Side-chain replacements in a minibinder against a helix-turn-helix protein

The target was a helix-turn-helix domain-containing protein from Bacilli, or possibly one domain of it.

Target sequence: MHHFSNEKELIDFLEKELVSVTEAAEILELTTRRVNRLEKDGKLRAVKEKPKLFLRSAVERKKKELEELRKKYRPYD

Starting minibinder: NLLGLMADYKQRRLAARPGLSVEQREQIEEDFRRIRAEVDRLSAQGVSPFEIFAYIAGRVDEIYERLRRQ

In silico complex, binder last:
Amino acid sequence: MHHFSNEKELIDFLEKELVSVTEAAEILELTTRRVNRLEKDGKLRAVKEKPKLFLRSAVERKKKELEELRKKYRPYD
Amino acid sequence: NLLGLMADYKQRRLAARPGLSVEQREQIEEDFRRIRAEVDRLSAQGVSPFEIFAYIAGRVDEIYERLRRQ
Repeated sequence: MHHFSNEKELIDFLEKELVSVTEAAEILELTTRRVNRLEKDGKLRAVKEKPKLFLRSAVERKKKELEELRKKYRPYD
Repeated sequence: NLLGLMADYKQRRLAARPGLSVEQREQIEEDFRRIRAEVDRLSAQGVSPFEIFAYIAGRVDEIYERLRRQ
């Protein structure tokens, strides 16, 4: 299988751009149950099912949203 | 095999978690023996790198969920 640089580039891209439910939970500092609930409620969209995969960019945007909400409602905590 | 190296990386990350029992570490080793065998089987069948990547990601999620319940 020939295309070592091509396969490496594909795998590097997949690792960089896609995250699993557990990786999303680590990024968001939530449990996997909370991440699955966000997805079920339409607040975070999976781009693949079975297994669920999310765009890293979407998860990072959600992280910023949650951080802003925490500041708004818990400024002293 | 790059996907096999990815699986090795995921195993090391899981095994580095604090608070794992000896039994949990042994189960993780067994899980990854099975994962690597399946990756080899899928590769031999010509399954795409994307689908094999997704398979690994799914199995790793299952392992994390099992550890969470324990």

All structures and effects on binding were predicted by computer, and none was measured.

1. The first mutant carried K10->H in helix 1 of the binder. The starting design, its parent, could not be placed reliably on the target, so K10 had no assignable partners. The replacement was predicted to be damaging. The mutant could not be placed either, leaving no contacts to explain the result.

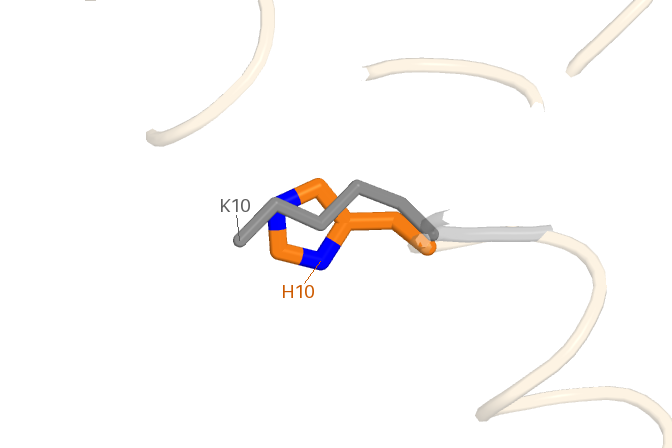
K10->H, with the old binder laid onto the new pose, the old side chain gray and the new one orange; target residues, blue in close-ups, are too distant to be drawn here. Here and below, any dashes link polar atoms that lie close in one sampled model; the discussion ignores those that don't recur across predictions.

2. L3->W put a large aromatic side chain near the start of helix 1, where the leucine's contacts were likewise unknown. This was predicted to be strongly advantageous. The binder now took up a well-defined position, with W3 resting against target I11. The broad indole ring probably covered this hydrophobic spot better than leucine and helped anchor the helix. This mutant became the parent.

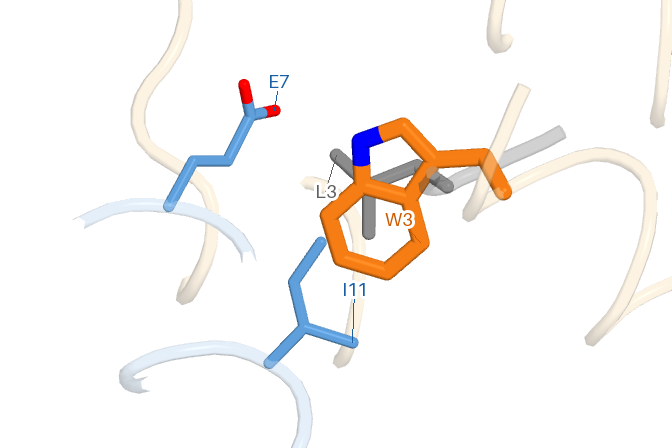
L3->W, shown with target E7 and I11.

3. Binder M6, a turn further along helix 1, grazed target I11 and E15. Its replacement, M6->N, was predicted to be severely damaging, and the complex lost its defined arrangement. Light as the methionine's contacts were, the short, polar asparagine may have offered too little surface to shield target I11.

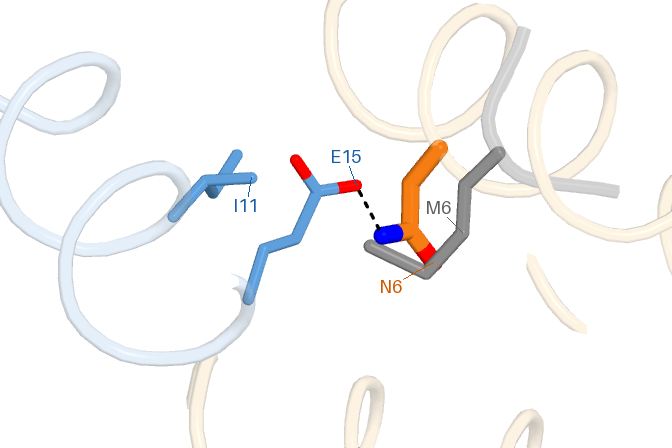
M6->N beside target I11 and E15.

4. The next mutant combined L2->A in helix 1 with S43->Q in helix 2. Binder L2 had lain against target K8 and I11, while S43 had no lasting partner. The pair was predicted to be advantageous. A2 sat against target E7 and K8, and Q43 formed a hydrogen bond to E7. Glutamine plausibly spanned a gap that serine could not, and alanine may have eased the fit, but neither was tested alone. Both joined W3 in the parent.

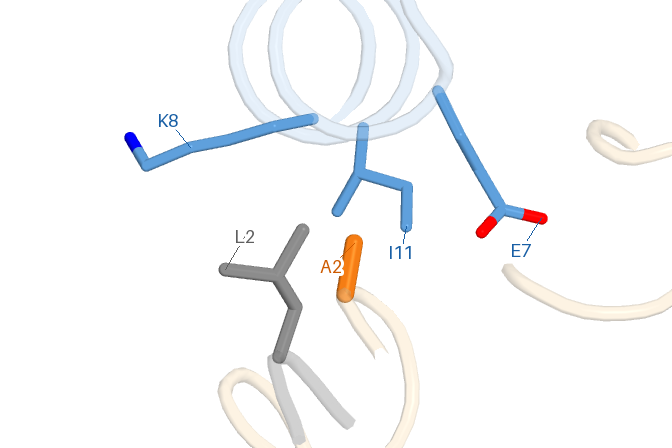
L2->A, with target E7, K8 and I11.

5. F50->A removed a ring from helix 3 that had nestled against target L18, K48 and L53. The prediction was a heavily damaging effect, with no dependable placement of the binder. Two leucines and the hydrocarbon stem of a lysine offer a greasy surface, which alanine's methyl group was presumably too small to cover.

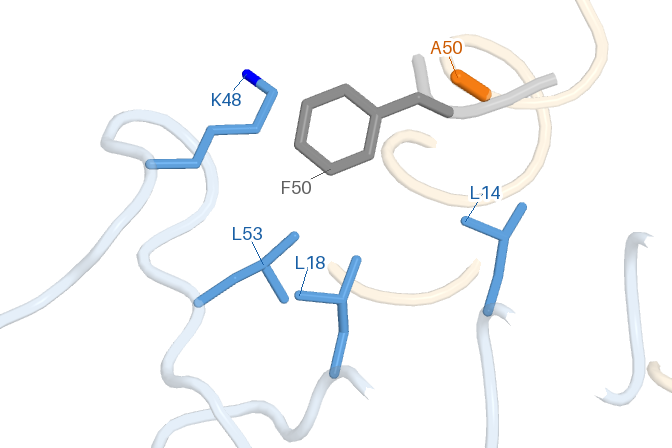
F50->A among target L14, L18, K48 and L53.

6. Two helix 3 replacements came together, F53->A and D61->I. Binder F53 had pressed against target L14, E15, L18 and L53. Binder D61 had made hydrogen bonds to target S20 and T22 and to the backbone of V21 and T22. The combination was predicted to be very damaging, and no credible complex remained. One change removed hydrophobic bulk and the other a hydrogen bond acceptor, so either or both could have been responsible.

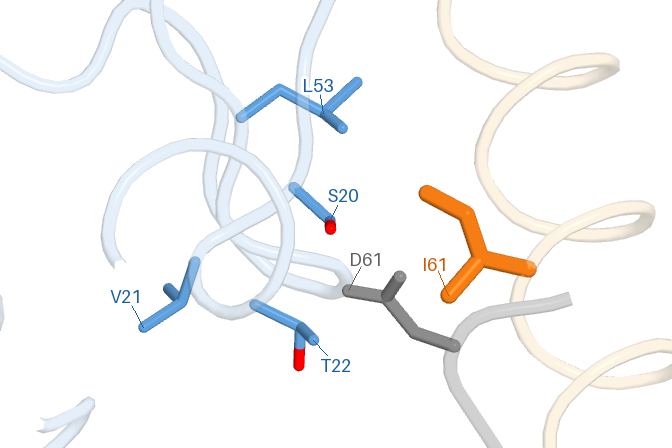
D61->I near target S20, V21, T22 and L53.

7. F53->H placed a smaller, more polar ring at the same leucine-rich patch, and E65->Y replaced a helix 3 residue that only brushed target T32. Together they were predicted to be strongly damaging. H53 kept target L14, E15 and L18 and hydrogen-bonded to E15, but lost L53, while Y65 found no stable partner. Binder M6 also lost target E15, and D61 its bond to the target V21 backbone. The new hydrogen bond perhaps failed to repay poorer hydrophobic packing, although Y65 may have shared the blame.

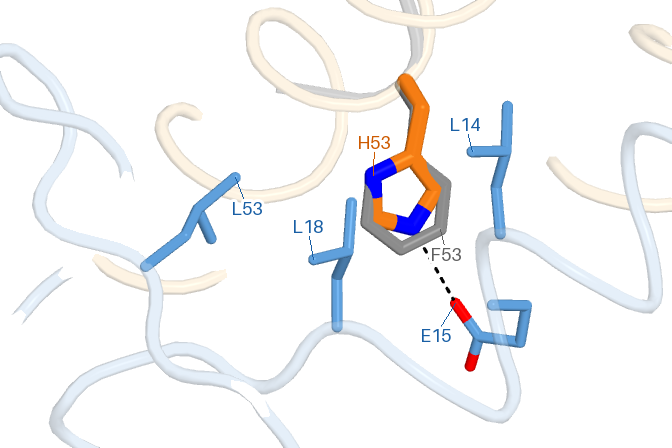
F53->H, with target L14, E15, L18 and L53.

8. F53->Y, made alone, added just a hydroxyl to the ring lying against target L14, E15, L18 and L53. It was predicted to be damaging. Y53 held the first three partners but no longer reached target L53, and binder D61 gained packing against target T22. A hydroxyl is costly to bury without a partner, which may be why this patch preferred phenylalanine.

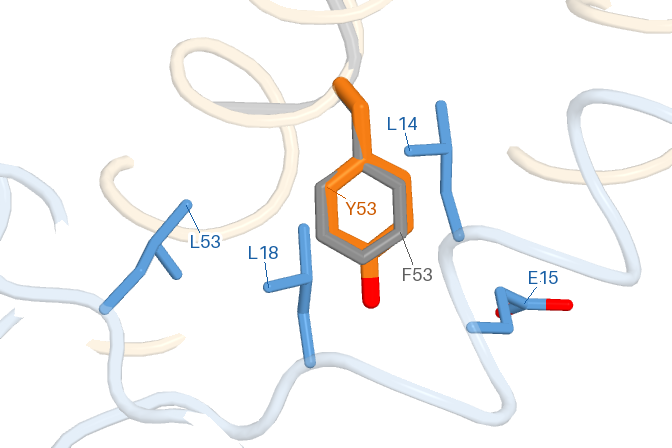
F53->Y, with target L14, E15, L18 and L53.

9. M6->H was paired with G58->M. In the parent, M6 lay against target I11 and E15, and G58 in helix 3 made glancing contact with target P51. This mutant was predicted to be tolerated, with essentially no change. H6 kept both partners and added a hydrogen bond to E15, M58 leaned on P51, and binder R13 gained a salt bridge to target E23. However, binder K10 lost its salt bridge to target E15, and D61 its bond to the target V21 backbone. Gains and losses seemingly cancelled, and the parent was kept.

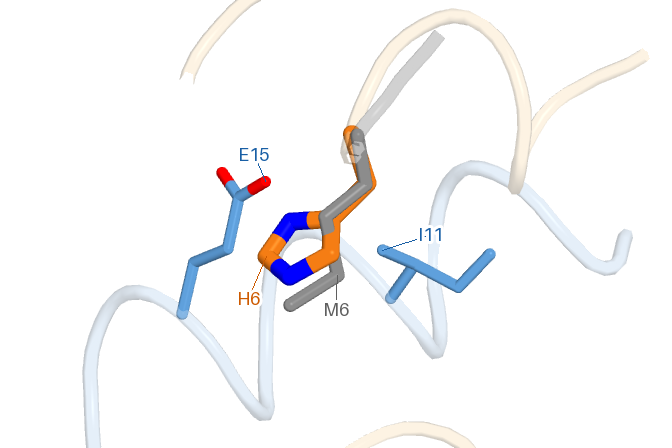
M6->H next to target I11 and E15.

10. Binder A54 in helix 3 sat against target K48 and P51, and A54->V enlarged it by two methyl groups. The effect was predicted to be severely damaging, and the binder no longer settled convincingly on the target. The branched valine probably crowded a close approach between the chains, and it is also less suited to a helix than alanine.

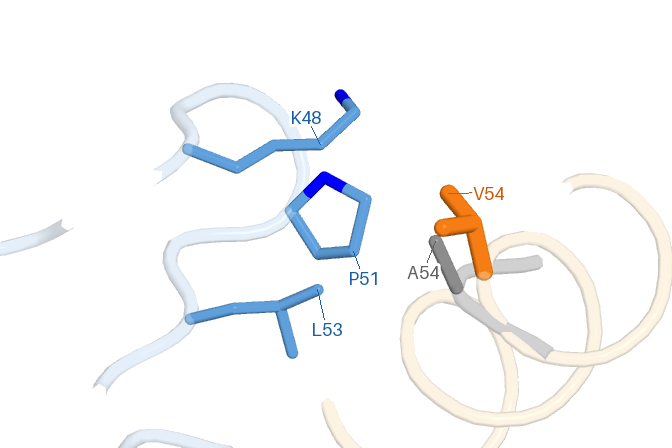
A54->V, shown with target K48, P51 and L53.

11. D61->E kept the charge but lengthened the side chain that bonded to target S20 and T22 and the backbone of V21 and T22. The replacement was predicted to be advantageous. E61 retained the bonds to S20 and T22 while giving up those to the backbone. Binder R68 now hydrogen-bonded to target T22 and rested on T32, although M6 lost target E15. The extra methylene may have let the end of helix 3 sit more favorably. E61 was carried into the parent.

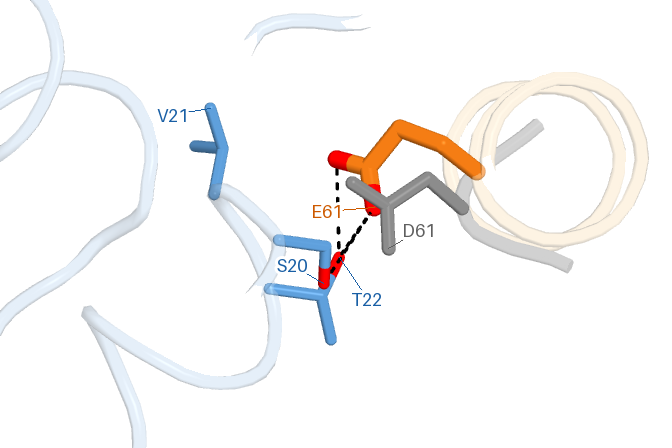
D61->E beside target S20, V21 and T22.

12. R68->F exchanged that helix 3 arginine, with its bond to target T22 and its packing against T32, for an aromatic ring. A strongly damaging effect was predicted. F68 made no persistent contact, though binder F53 picked up target L53 and E61 packed against target S20. The two threonines apparently suited a long, flexible hydrogen bond donor better than a rigid nonpolar group.

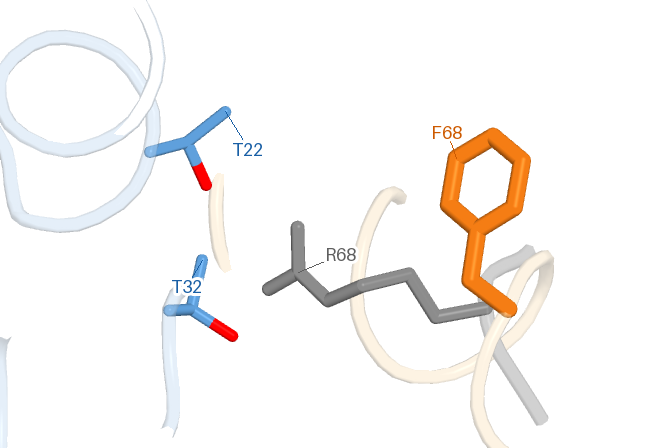
R68->F, with target T22 and T32.

13. R13->P in helix 1 was combined with F53->A. Binder R13 had formed a salt bridge with target E26, and F53 had covered target L14, E15 and L18. The mutant was predicted to be highly damaging. The binder adopted a different orientation, with P13 skimming target E7 and A53 against target F13. Proline could have distorted the helix as well as removing the charge, while alanine probably left the leucines uncovered. Their shares could not be separated.

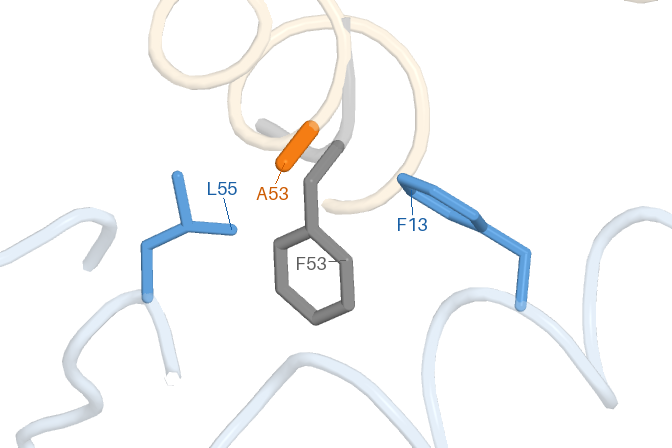
F53->A, with the old binder laid onto the new pose and target F13 and L55 drawn.

14. L5->F altered a helix 1 residue with no regular target contact, while E61->Q neutralized the carboxylate bonded to target S20 and T22. Jointly they were predicted to be very damaging, and the binder's position became uncertain. An amide generally accepts hydrogen bonds from hydroxyls less strongly than a carboxylate, which made Q61 a plausible cause, but F5 might also have disturbed the binder's fold.

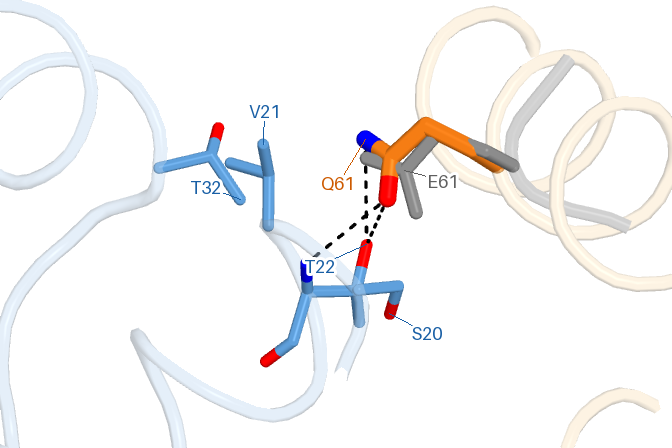
E61->Q near target S20, V21, T22 and T32.

15. Binder Y64 in helix 3 rested on target T22, and Y64->L swapped its ring for a smaller aliphatic group. This was predicted to be severely damaging. L64 still touched T22, but the salt bridge from binder R13 to target E26 disappeared, as did the packing of R68 against target T32. Binder E51 gained a salt bridge to target K48, and E61 packed against target S20. These scattered changes suggested that tyrosine helped set how the whole binder lay.

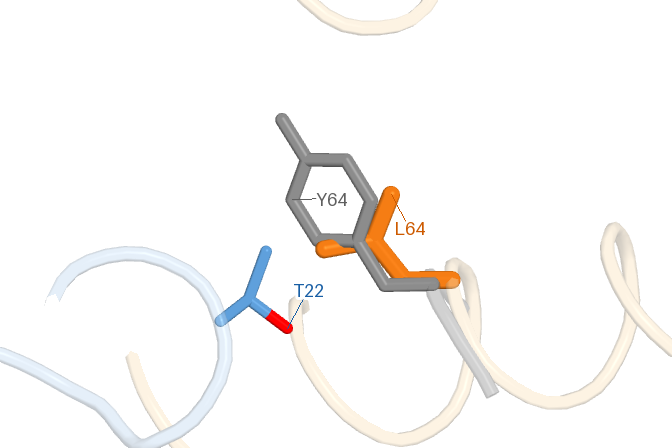
Y64->L beside target T22.

16. F53->I and G58->I introduced two branched side chains into helix 3. Binder F53 had lain on target L14, E15 and L18, and G58 had scarcely reached target P51. The pair was predicted to be heavily damaging and gave no trustworthy complex. Isoleucine may have been a poor substitute for the flat ring, or too bulky near the backbone at position 58, where flexible methionine had been tolerated in mutant 9.

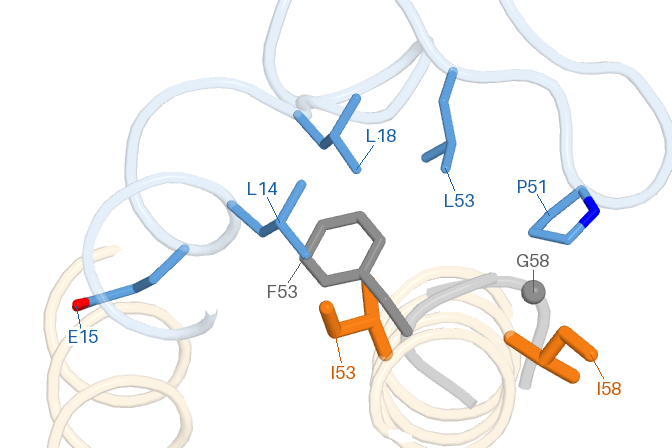
F53->I and G58->I, with target L14, E15, L18, P51 and L53.

17. N1->R added a positive side chain to the binder's N-terminal loop, where asparagine lightly touched target E7. The change was predicted to be damaging. Despite the nearby glutamate, R1 formed no lasting contact, while binder F53 gained packing with target L53 and E61 with target S20. These contacts did not readily explain the decline.

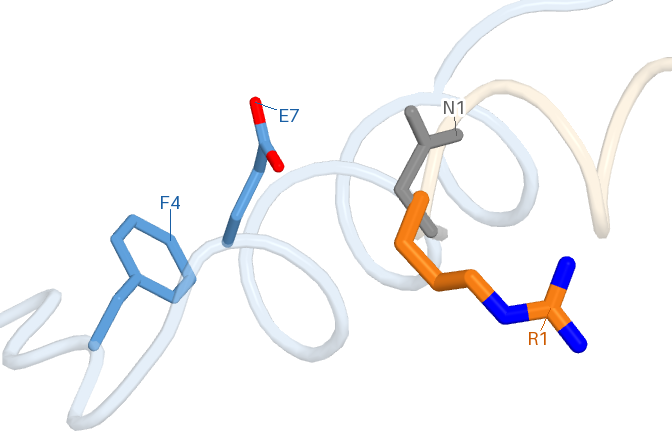
N1->R near target F4 and E7.

18. R13->K changed the basic group in the salt bridge from helix 1 to target E26. Lysine was predicted to be tolerated, leaving binding about level with the parent. K13 preserved the bridge and binder M6 regained target E15, while A2 lost target E7 and A54 lost target K48. A positive charge on a long side chain seemed sufficient here. The parent kept its arginine.

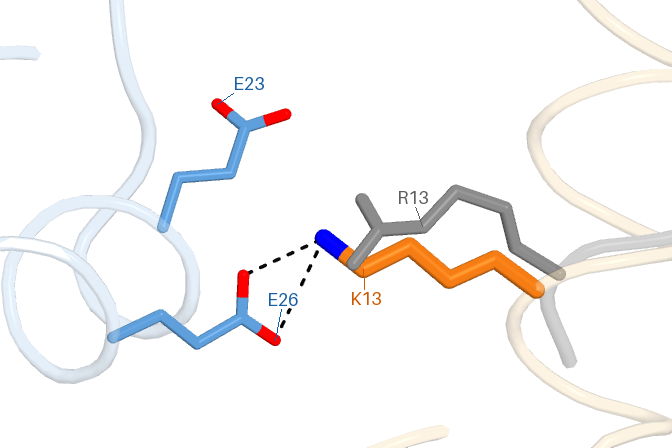
R13->K, with target E23 and E26.

19. N1->Q was made together with W3->F. Binder N1 had brushed target E7, while W3 hydrogen-bonded to E7 and lay against target I11. The mutant was predicted to be damaging. Q1 had no stable partner, and F3 touched E7 and I11 without the hydrogen bond. Binder Q43 also lost its bond to E7, F50 traded target L18 for L14, A54 lost target K48, and M6 gained target E15. Loss of the indole NH was a likely contributor, though the two replacements were not separated.

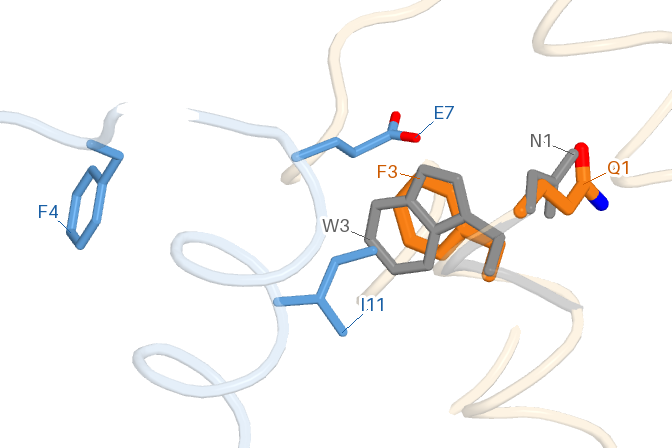
W3->F and N1->Q, with target F4, E7 and I11.

The best design overall was mutant 11, which carried L2->A, L3->W, S43->Q and D61->E. It had a confidently modelled interface and ranked far above the start in predicted binding.

Final sequence: NAWGLMADYKQRRLAARPGLSVEQREQIEEDFRRIRAEVDRLQAQGVSPFEIFAYIAGRVEEIYERLRRQ

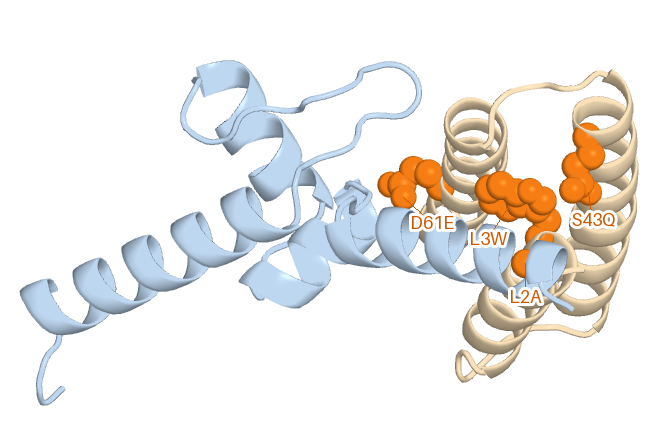
The whole final complex, with the target pale blue, the binder pale orange and side chains that differ from the start as orange spheres.

The predictions favored a binder that covered the target's hydrophobic residues with aromatic rings: tryptophan at position 3 against target I11, with a hydrogen bond to E7, and phenylalanines at 50 and 53 over target L14, L18 and their neighbors. Beside these, they favored a small alanine at 54 against target K48 and P51, and enough side chain at 6 to reach target I11. Alanine at 2 and glutamine at 43 were favored as a pair near target E7.

At the polar parts of the site, the preferred binder offered glutamate at 61 to target S20 and T22, tyrosine at 64 to T22, and arginine at 68 to T22 and T32. Basic residues on helix 1 met the target's acids, with lysine at 10 bridging to E15 and E23, and arginine or lysine at 13 to E26. The predictions argued against shrinking the rings at 50 and 64, making 53 more polar or nonaromatic, and placing valine at 54, asparagine at 6, phenylalanine at 68 or arginine at 1.